# Side-chain requirements at a minibinder interface with lumazine synthase

The starting design is a 65-residue minibinder that lays two helices against a largely helical surface of its target, the 6,7-dimethyl-8-ribityllumazine synthase of Ferrimicrobium. All structures and binding outcomes described here are computed predictions rather than measurements.

Target sequence: MAGYEEVHGQGDRSGYEELTGQLHAFPGDRFAIVASEFNQVIVDPLLAGARAGFHTVGVSDSALTVVWVPGALEIAGAIHQLLVSRSVTGVVALGAVVRGETSHYDVVVNQSASQLMTLAATSEIPIVNGVLTVENIEQGLNRAGGKDGNKGFDAALSLVRLVDLYRRMVKE

Starting design: DRDYDEEYYREIAEFFVKYVLQILRDGDDDDDYGYDGDDDEEDRRKLLELLMALASSFLKKLKNQ

Binder helix 1 follows a target helix. Its Y8 lies over target A48, G49 and A52, its I12, F15 and F16 gather around target D44 and P45, and its Y19 reaches target V41 and D44. Binder E7 and E11 form salt bridges with target R51. From helix 2, binder L50, L51 and L54 surround target L141, while binder F58 rests on target G145. In the binder's N-terminal loop, Y4 leans against target F153.

Each variant is made from the running best, initially the starting design, and compared with it. Replacements always refer to the binder.

## The contact faces of the two helices

Y19F, in helix 1, is expected to be a much weaker binder. The tyrosine sits against target V41 and hydrogen-bonds to target D44, whereas the phenylalanine variant cannot be placed on the target with confidence. Since only a hydroxyl is removed, the likely inference is that the target carboxylate needs a polar partner here and that a ring alone is insufficient.

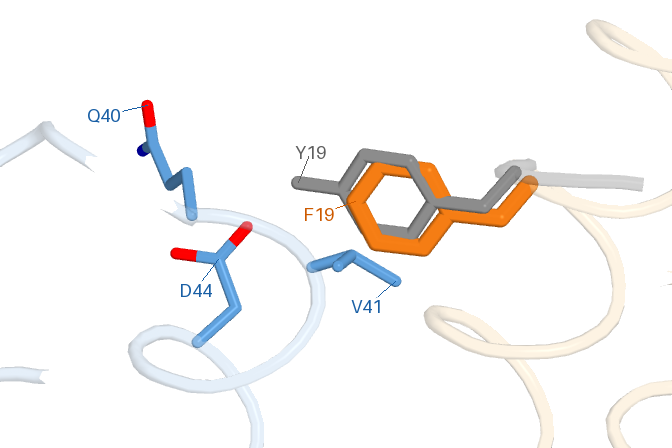
Y19F is shown with target Q40, V41 and D44, with the old side chain in gray, the new one in orange and target residues in blue. Throughout, dashed lines are the polar contacts of just the one model drawn; some don't hold up in repeat predictions, and the text doesn't count them.

With L50W, in helix 2, predicted affinity decreases. Tryptophan keeps the leucine's contacts with target E138 and L141 and extends to target N142. Elsewhere, however, binder F16 loses target P45 and L141, and binder L51 loses target V41. The large, rigid indole probably fits only at the expense of neighboring packing.

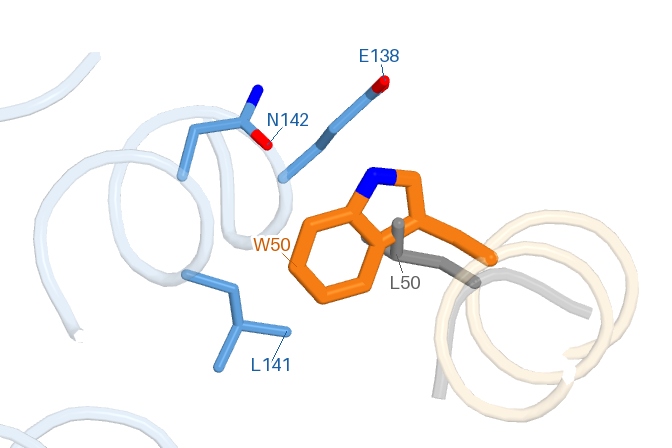
L50W is shown beside target E138, L141 and N142.

The helix 1 combination Y8W+E11Q+F15I is predicted to be severely damaging. In the running best, binder Y8 hydrogen-bonds to target N150, binder E11 pairs with target R51, and binder F15 lies against target D44. The variant has no reliable bound arrangement from which to read new contacts. Added bulk at position 8 or the lost charge at position 11 could contribute, but the effects of the replacements cannot be separated.

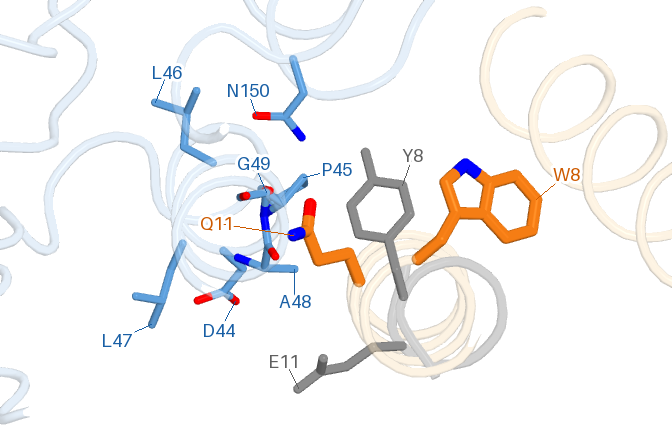
Y8W and E11Q are shown with the variant laid onto the earlier design's pose, near target D44, P45, L46, L47, A48, G49 and N150.

With Y19K, the modelled interaction gets weaker. Lysine still touches target V41, and binder F15 gains contact with target P45, but the hydrogen bond to target D44 disappears and no salt bridge takes its place. An amine near the acid may explain why the penalty is smaller than for phenylalanine, although opposite charge seems a poor substitute for a well-placed hydrogen bond.

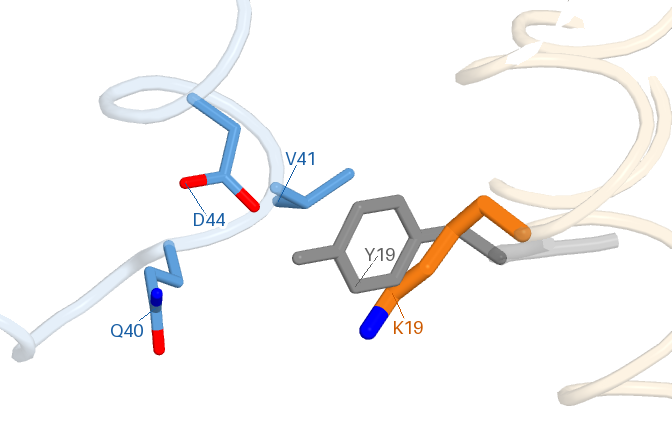
Y19K is shown with target Q40, V41 and D44.

Y4V+F15E+Y19T is computed to be strongly unfavorable. It removes the aromatic rings that meet target F153, D44 and V41, respectively, and the resulting complex is too uncertain to interpret. Glutamate at position 15 would bring a like charge toward target D44, and threonine is probably too short to reproduce the tyrosine's hydrogen bond. Neither explanation is isolated by this variant.

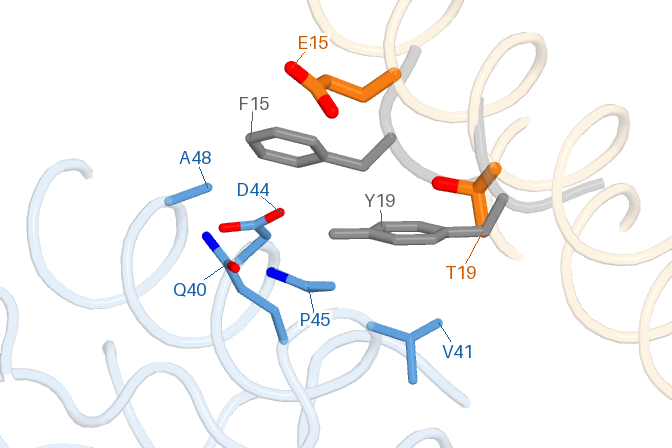
Y19T and F15E are shown with the variant superimposed on the earlier design's pose, near target Q40, V41, D44, P45 and A48.

Y8G is predicted to be tolerated, with no clear gain or loss. The tyrosine covers target A48, G49 and A52 and hydrogen-bonds to target N150, while glycine only grazes A52. Binder I12 also loses target P45, and binder F16 loses target L141. In return, binder F15 reaches target P45 and binder Y19 reaches target Q40. This redistribution may compensate, but the contacts do not fully explain why removing so large a side chain costs so little. The starting design remains the running best.

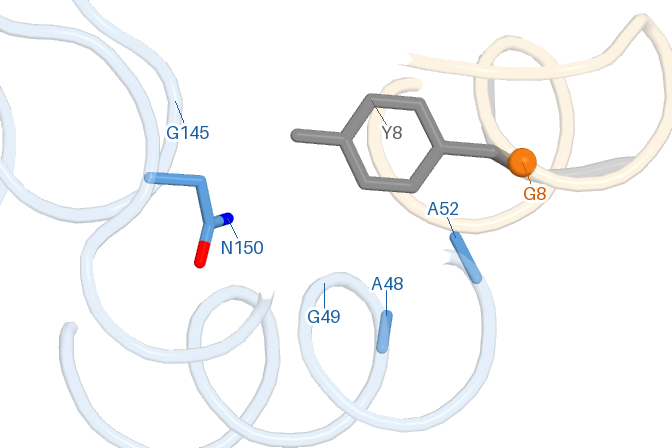
Y8G is shown with target A48, G49, A52, G145 and N150.

## Helix 2 and the surface around target L141

R44T leaves predicted affinity about the same. Neither arginine nor threonine makes lasting contact with the target from this helix 2 position, which is consistent with a neutral result. Binder L54 loses its contact with target L141 without evident cost. The replacement is not carried forward.

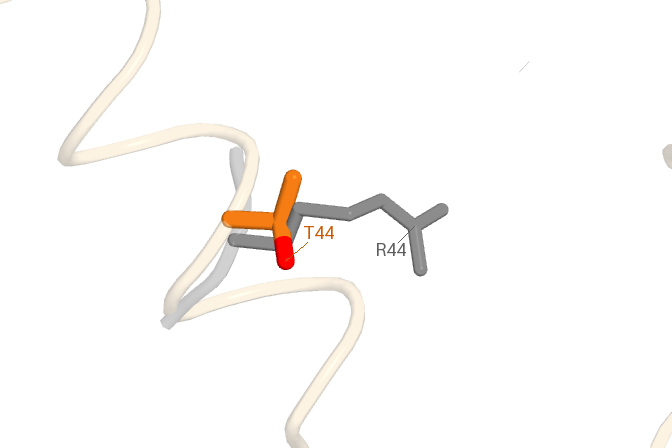
R44T is shown with no target residue near enough to be drawn.

L50F is computed to be neutral, and the running best keeps its leucine. Phenylalanine lies against target E138 and L141 just as leucine does. The site apparently has room for an aromatic ring smaller than that of tryptophan, but draws no benefit from it.

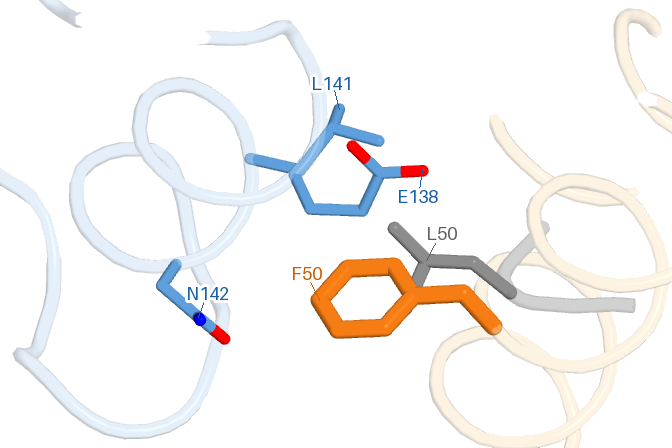
L50F is shown next to target E138, L141 and N142.

L50M is expected to be a stronger binder and becomes the running best. Methionine retains target E138 and L141 and adds target N142, although binder F16 loses target L141. Tryptophan produces those same changes, so reaching N142 cannot be the whole explanation. With methionine, however, binder F16 stays on target P45 and binder L51 stays on target V41. A flexible, unbranched chain plausibly extends the contact surface with less disturbance to its neighbors.

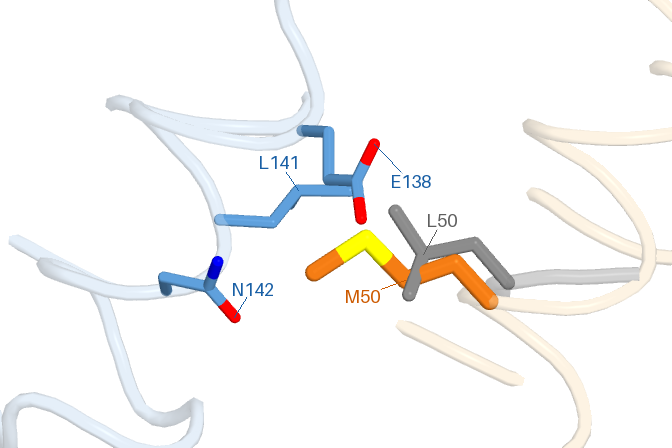
L50M is shown against target E138, L141 and N142.

## Helix 1 and the adjoining face of helix 2

With I12M, predicted affinity increases, and the replacement joins L50M in the running best. Isoleucine contacts target P45 and A48, whereas methionine keeps only P45. Binder E11 also slips away from target A48, while binder D5 gains a hydrogen bond to target H55. The local contacts do not readily explain the improvement. Methionine is generally more at home in a helix than β-branched isoleucine, and it may let helix 1 settle differently on the target.

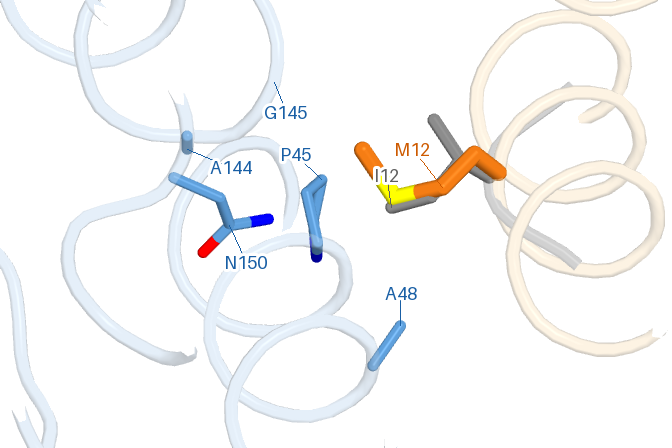
I12M is shown with target P45, A48, A144, G145 and N150.

Y8F is predicted to be damaging and is not retained. The ring still covers target A48, G49 and A52, but its hydrogen bond to target N150 is gone, as is that between binder D5 and target H55. Because glycine is tolerated here in the starting design, the bond to N150 does not appear indispensable. One reading is that a ring in this site needs a hydroxyl to satisfy the nearby polar group, whereas glycine leaves room for water or rearrangement. The different sequence backgrounds may also matter.

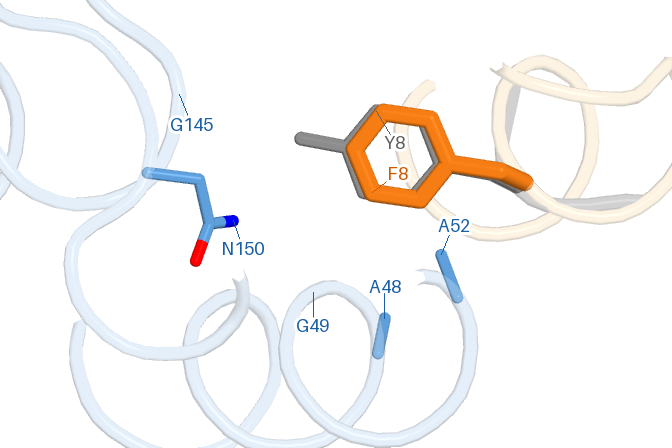
Y8F is shown beside target A48, G49, A52, G145 and N150.

F15I+K46R+L47I, which spans both helices, is computed to be favorable, and all three replacements enter the running best. In helix 1, isoleucine at position 15 contacts target P45 as well as D44, where phenylalanine meets only D44. In helix 2, the lysine's glancing contact with target E138 becomes an arginine salt bridge. Isoleucine at position 47 settles against target I137, whereas leucine only brushes I137 and L141.

The changes extend to other residues. Binder K18 forms a salt bridge with target D44, binder Y19 adds packing against that aspartate, and binder E11 regains target A48, while binder D5 loses its bond to target H55. Better charge pairing and closer nonpolar fit are both plausible causes, and no single replacement can take the credit. F15I also occurs in the severely damaging Y8W+E11Q+F15I, which shows how little a combination reveals about any one member.

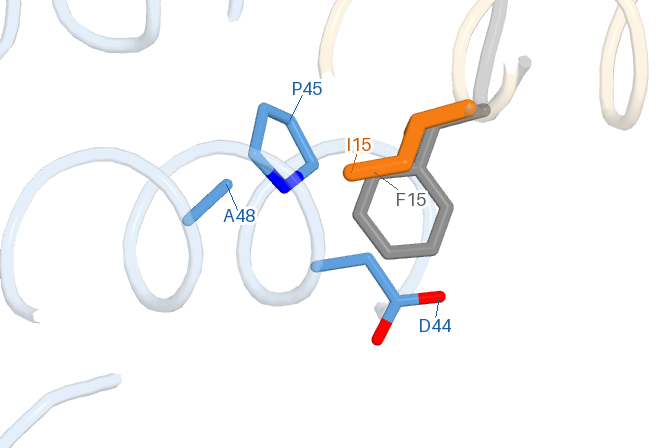
F15I is shown with target D44, P45 and A48.

With F58Y, the modelled interaction is essentially unchanged. Tyrosine preserves the ring's contact with target G145 and adds a hydrogen bond to that residue's backbone. The new bond may merely repay the cost of taking the polar groups out of water. Phenylalanine stays in the running best.

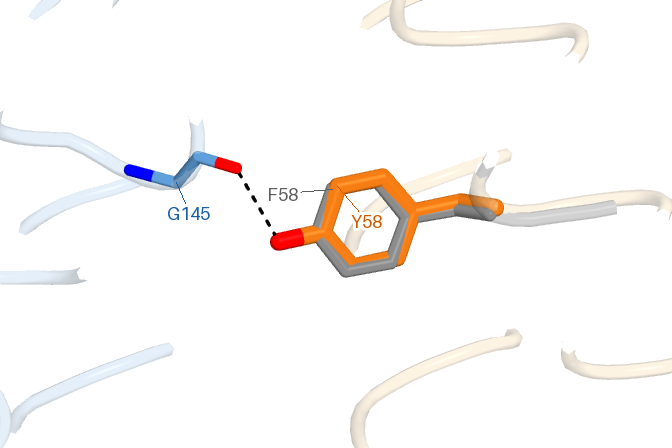
F58Y is shown beside target G145.

Y19H+D32A+S57E is predicted to be tolerated, without an advantage that would carry it forward. In the running best, binder Y19 lies against target Q40, V41 and D44 and hydrogen-bonds to D44 and the backbone of Q40. Histidine gives up the backbone bond and the packing against D44, but still touches Q40 and V41 and hydrogen-bonds to D44. That bond probably distinguishes it from phenylalanine and lysine. Binder positions 32, in a loop, and 57, in helix 2, have no persistent target contact before or after replacement.

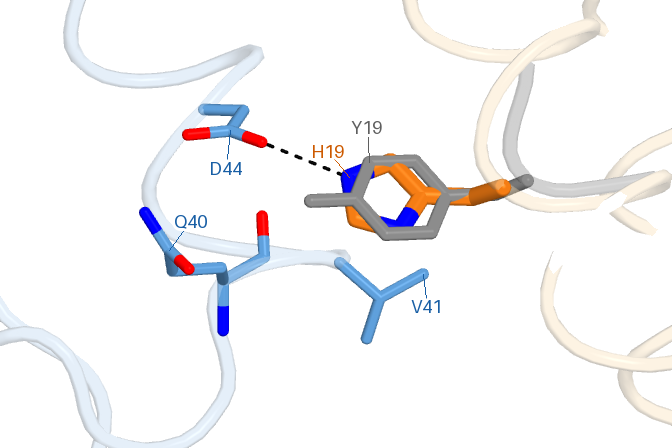
Y19H is shown near target Q40, V41 and D44.

## The N-terminal loop and helix 1

R2P, in the N-terminal loop, is computed to be neutral and is not adopted. In the running best, the arginine rests on target F153 and forms a salt bridge with target D154. Proline keeps only the contact with F153. An ion pair on a flexible terminus may contribute little, or the rigidity of proline may offset its loss.

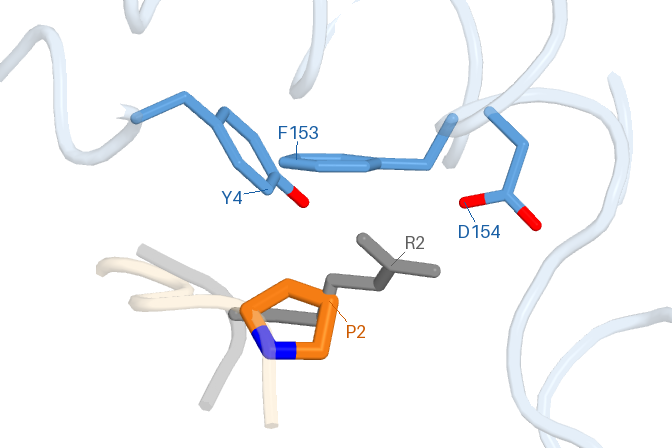
R2P is shown with the target's Y4, F153 and D154.

With D3N, predicted affinity scarcely moves, and the running best is unchanged. Aspartate sits against target T56, while asparagine only skims target T56 and F153. Neither the negative charge nor close contact at this loop position seems to matter much.

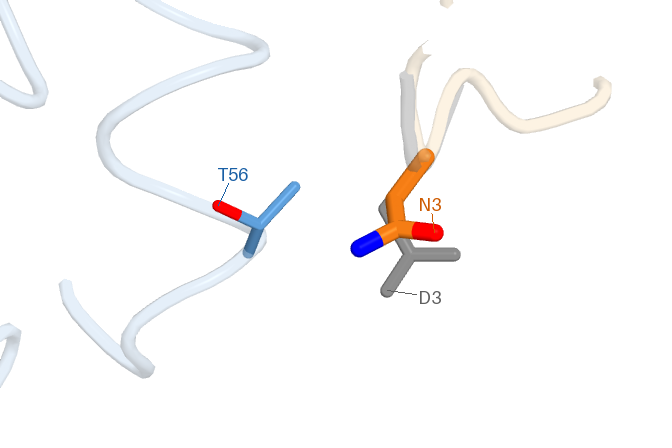
D3N is shown next to target T56.

R10E is expected to bind about as well as the running best and is not kept. Neither side chain engages the target consistently from this helix 1 position, which probably explains why even a reversal of charge has so little effect.

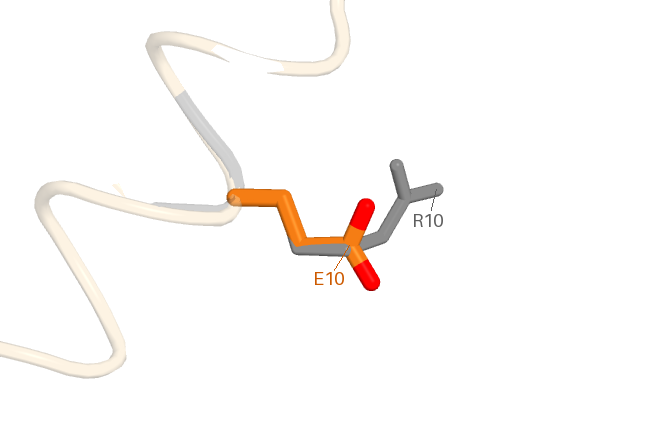
R10E is shown with no target residue close enough to appear.

Y19H on its own is predicted to be tolerated, with no clear change, so tyrosine remains. Histidine again keeps contact with target Q40 and V41 and the hydrogen bond to target D44, while losing the bond to the Q40 backbone and the packing against D44. Its tolerance therefore does not depend on D32A or S57E. The result supports the inference that this position suits a ring able to hydrogen-bond to the target aspartate.

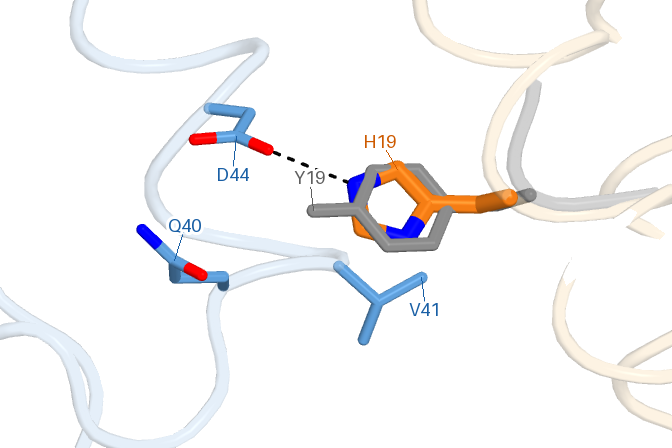
The single replacement Y19H is shown with target Q40, V41 and D44.

## The interface as a whole

The best design overall carries I12M+F15I+K46R+L47I+L50M. It is expected to be a much stronger binder than the starting design, and its interface is predicted with confidence.

Final design: DRDYDEEYYREMAEIFVKYVLQILRDGDDDDDYGYDGDDDEEDRRRILEMLMALASSFLKKLKNQ

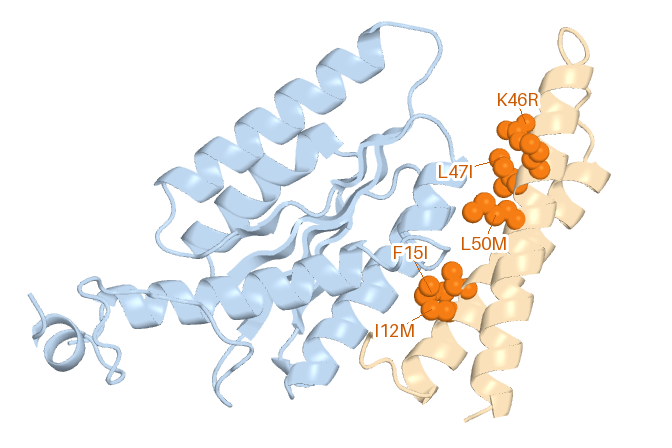
The final complex is shown with the target in pale blue, the binder in pale orange and the side chains that differ from the start as orange spheres.

The predictions favor a binder that covers the nonpolar surfaces at target V41 and P45 and at target I137 and L141, while supplying partners for the adjacent acids, D44 and E138. The clearest preference is at binder position 19, for a hydrogen-bonding ring such as tyrosine or histidine. Nearby, methionine is favored over isoleucine at position 12, where it joins binder I15 and F16 around target P45. At position 8, tyrosine is preferred to phenylalanine, although glycine is tolerated in the starting design. Binder E11 and K18 provide salt bridges to target R51 and D44, respectively.

On helix 2, the predictions favor flexible methionine at position 50, alongside binder L51 and L54 on target L141. Arginine at position 46, facing target E138, and isoleucine at position 47, facing target I137, are supported only as a group with binder I15.

The predictions argue against losing the hydrogen bond from position 19, placing a ring without its hydroxyl at position 8, or crowding position 50 with tryptophan. The replacements examined at binder positions 2, 3 and 58, and at positions away from the target, offer no computed advantage. An added contact appears most useful when the packing around it is largely preserved.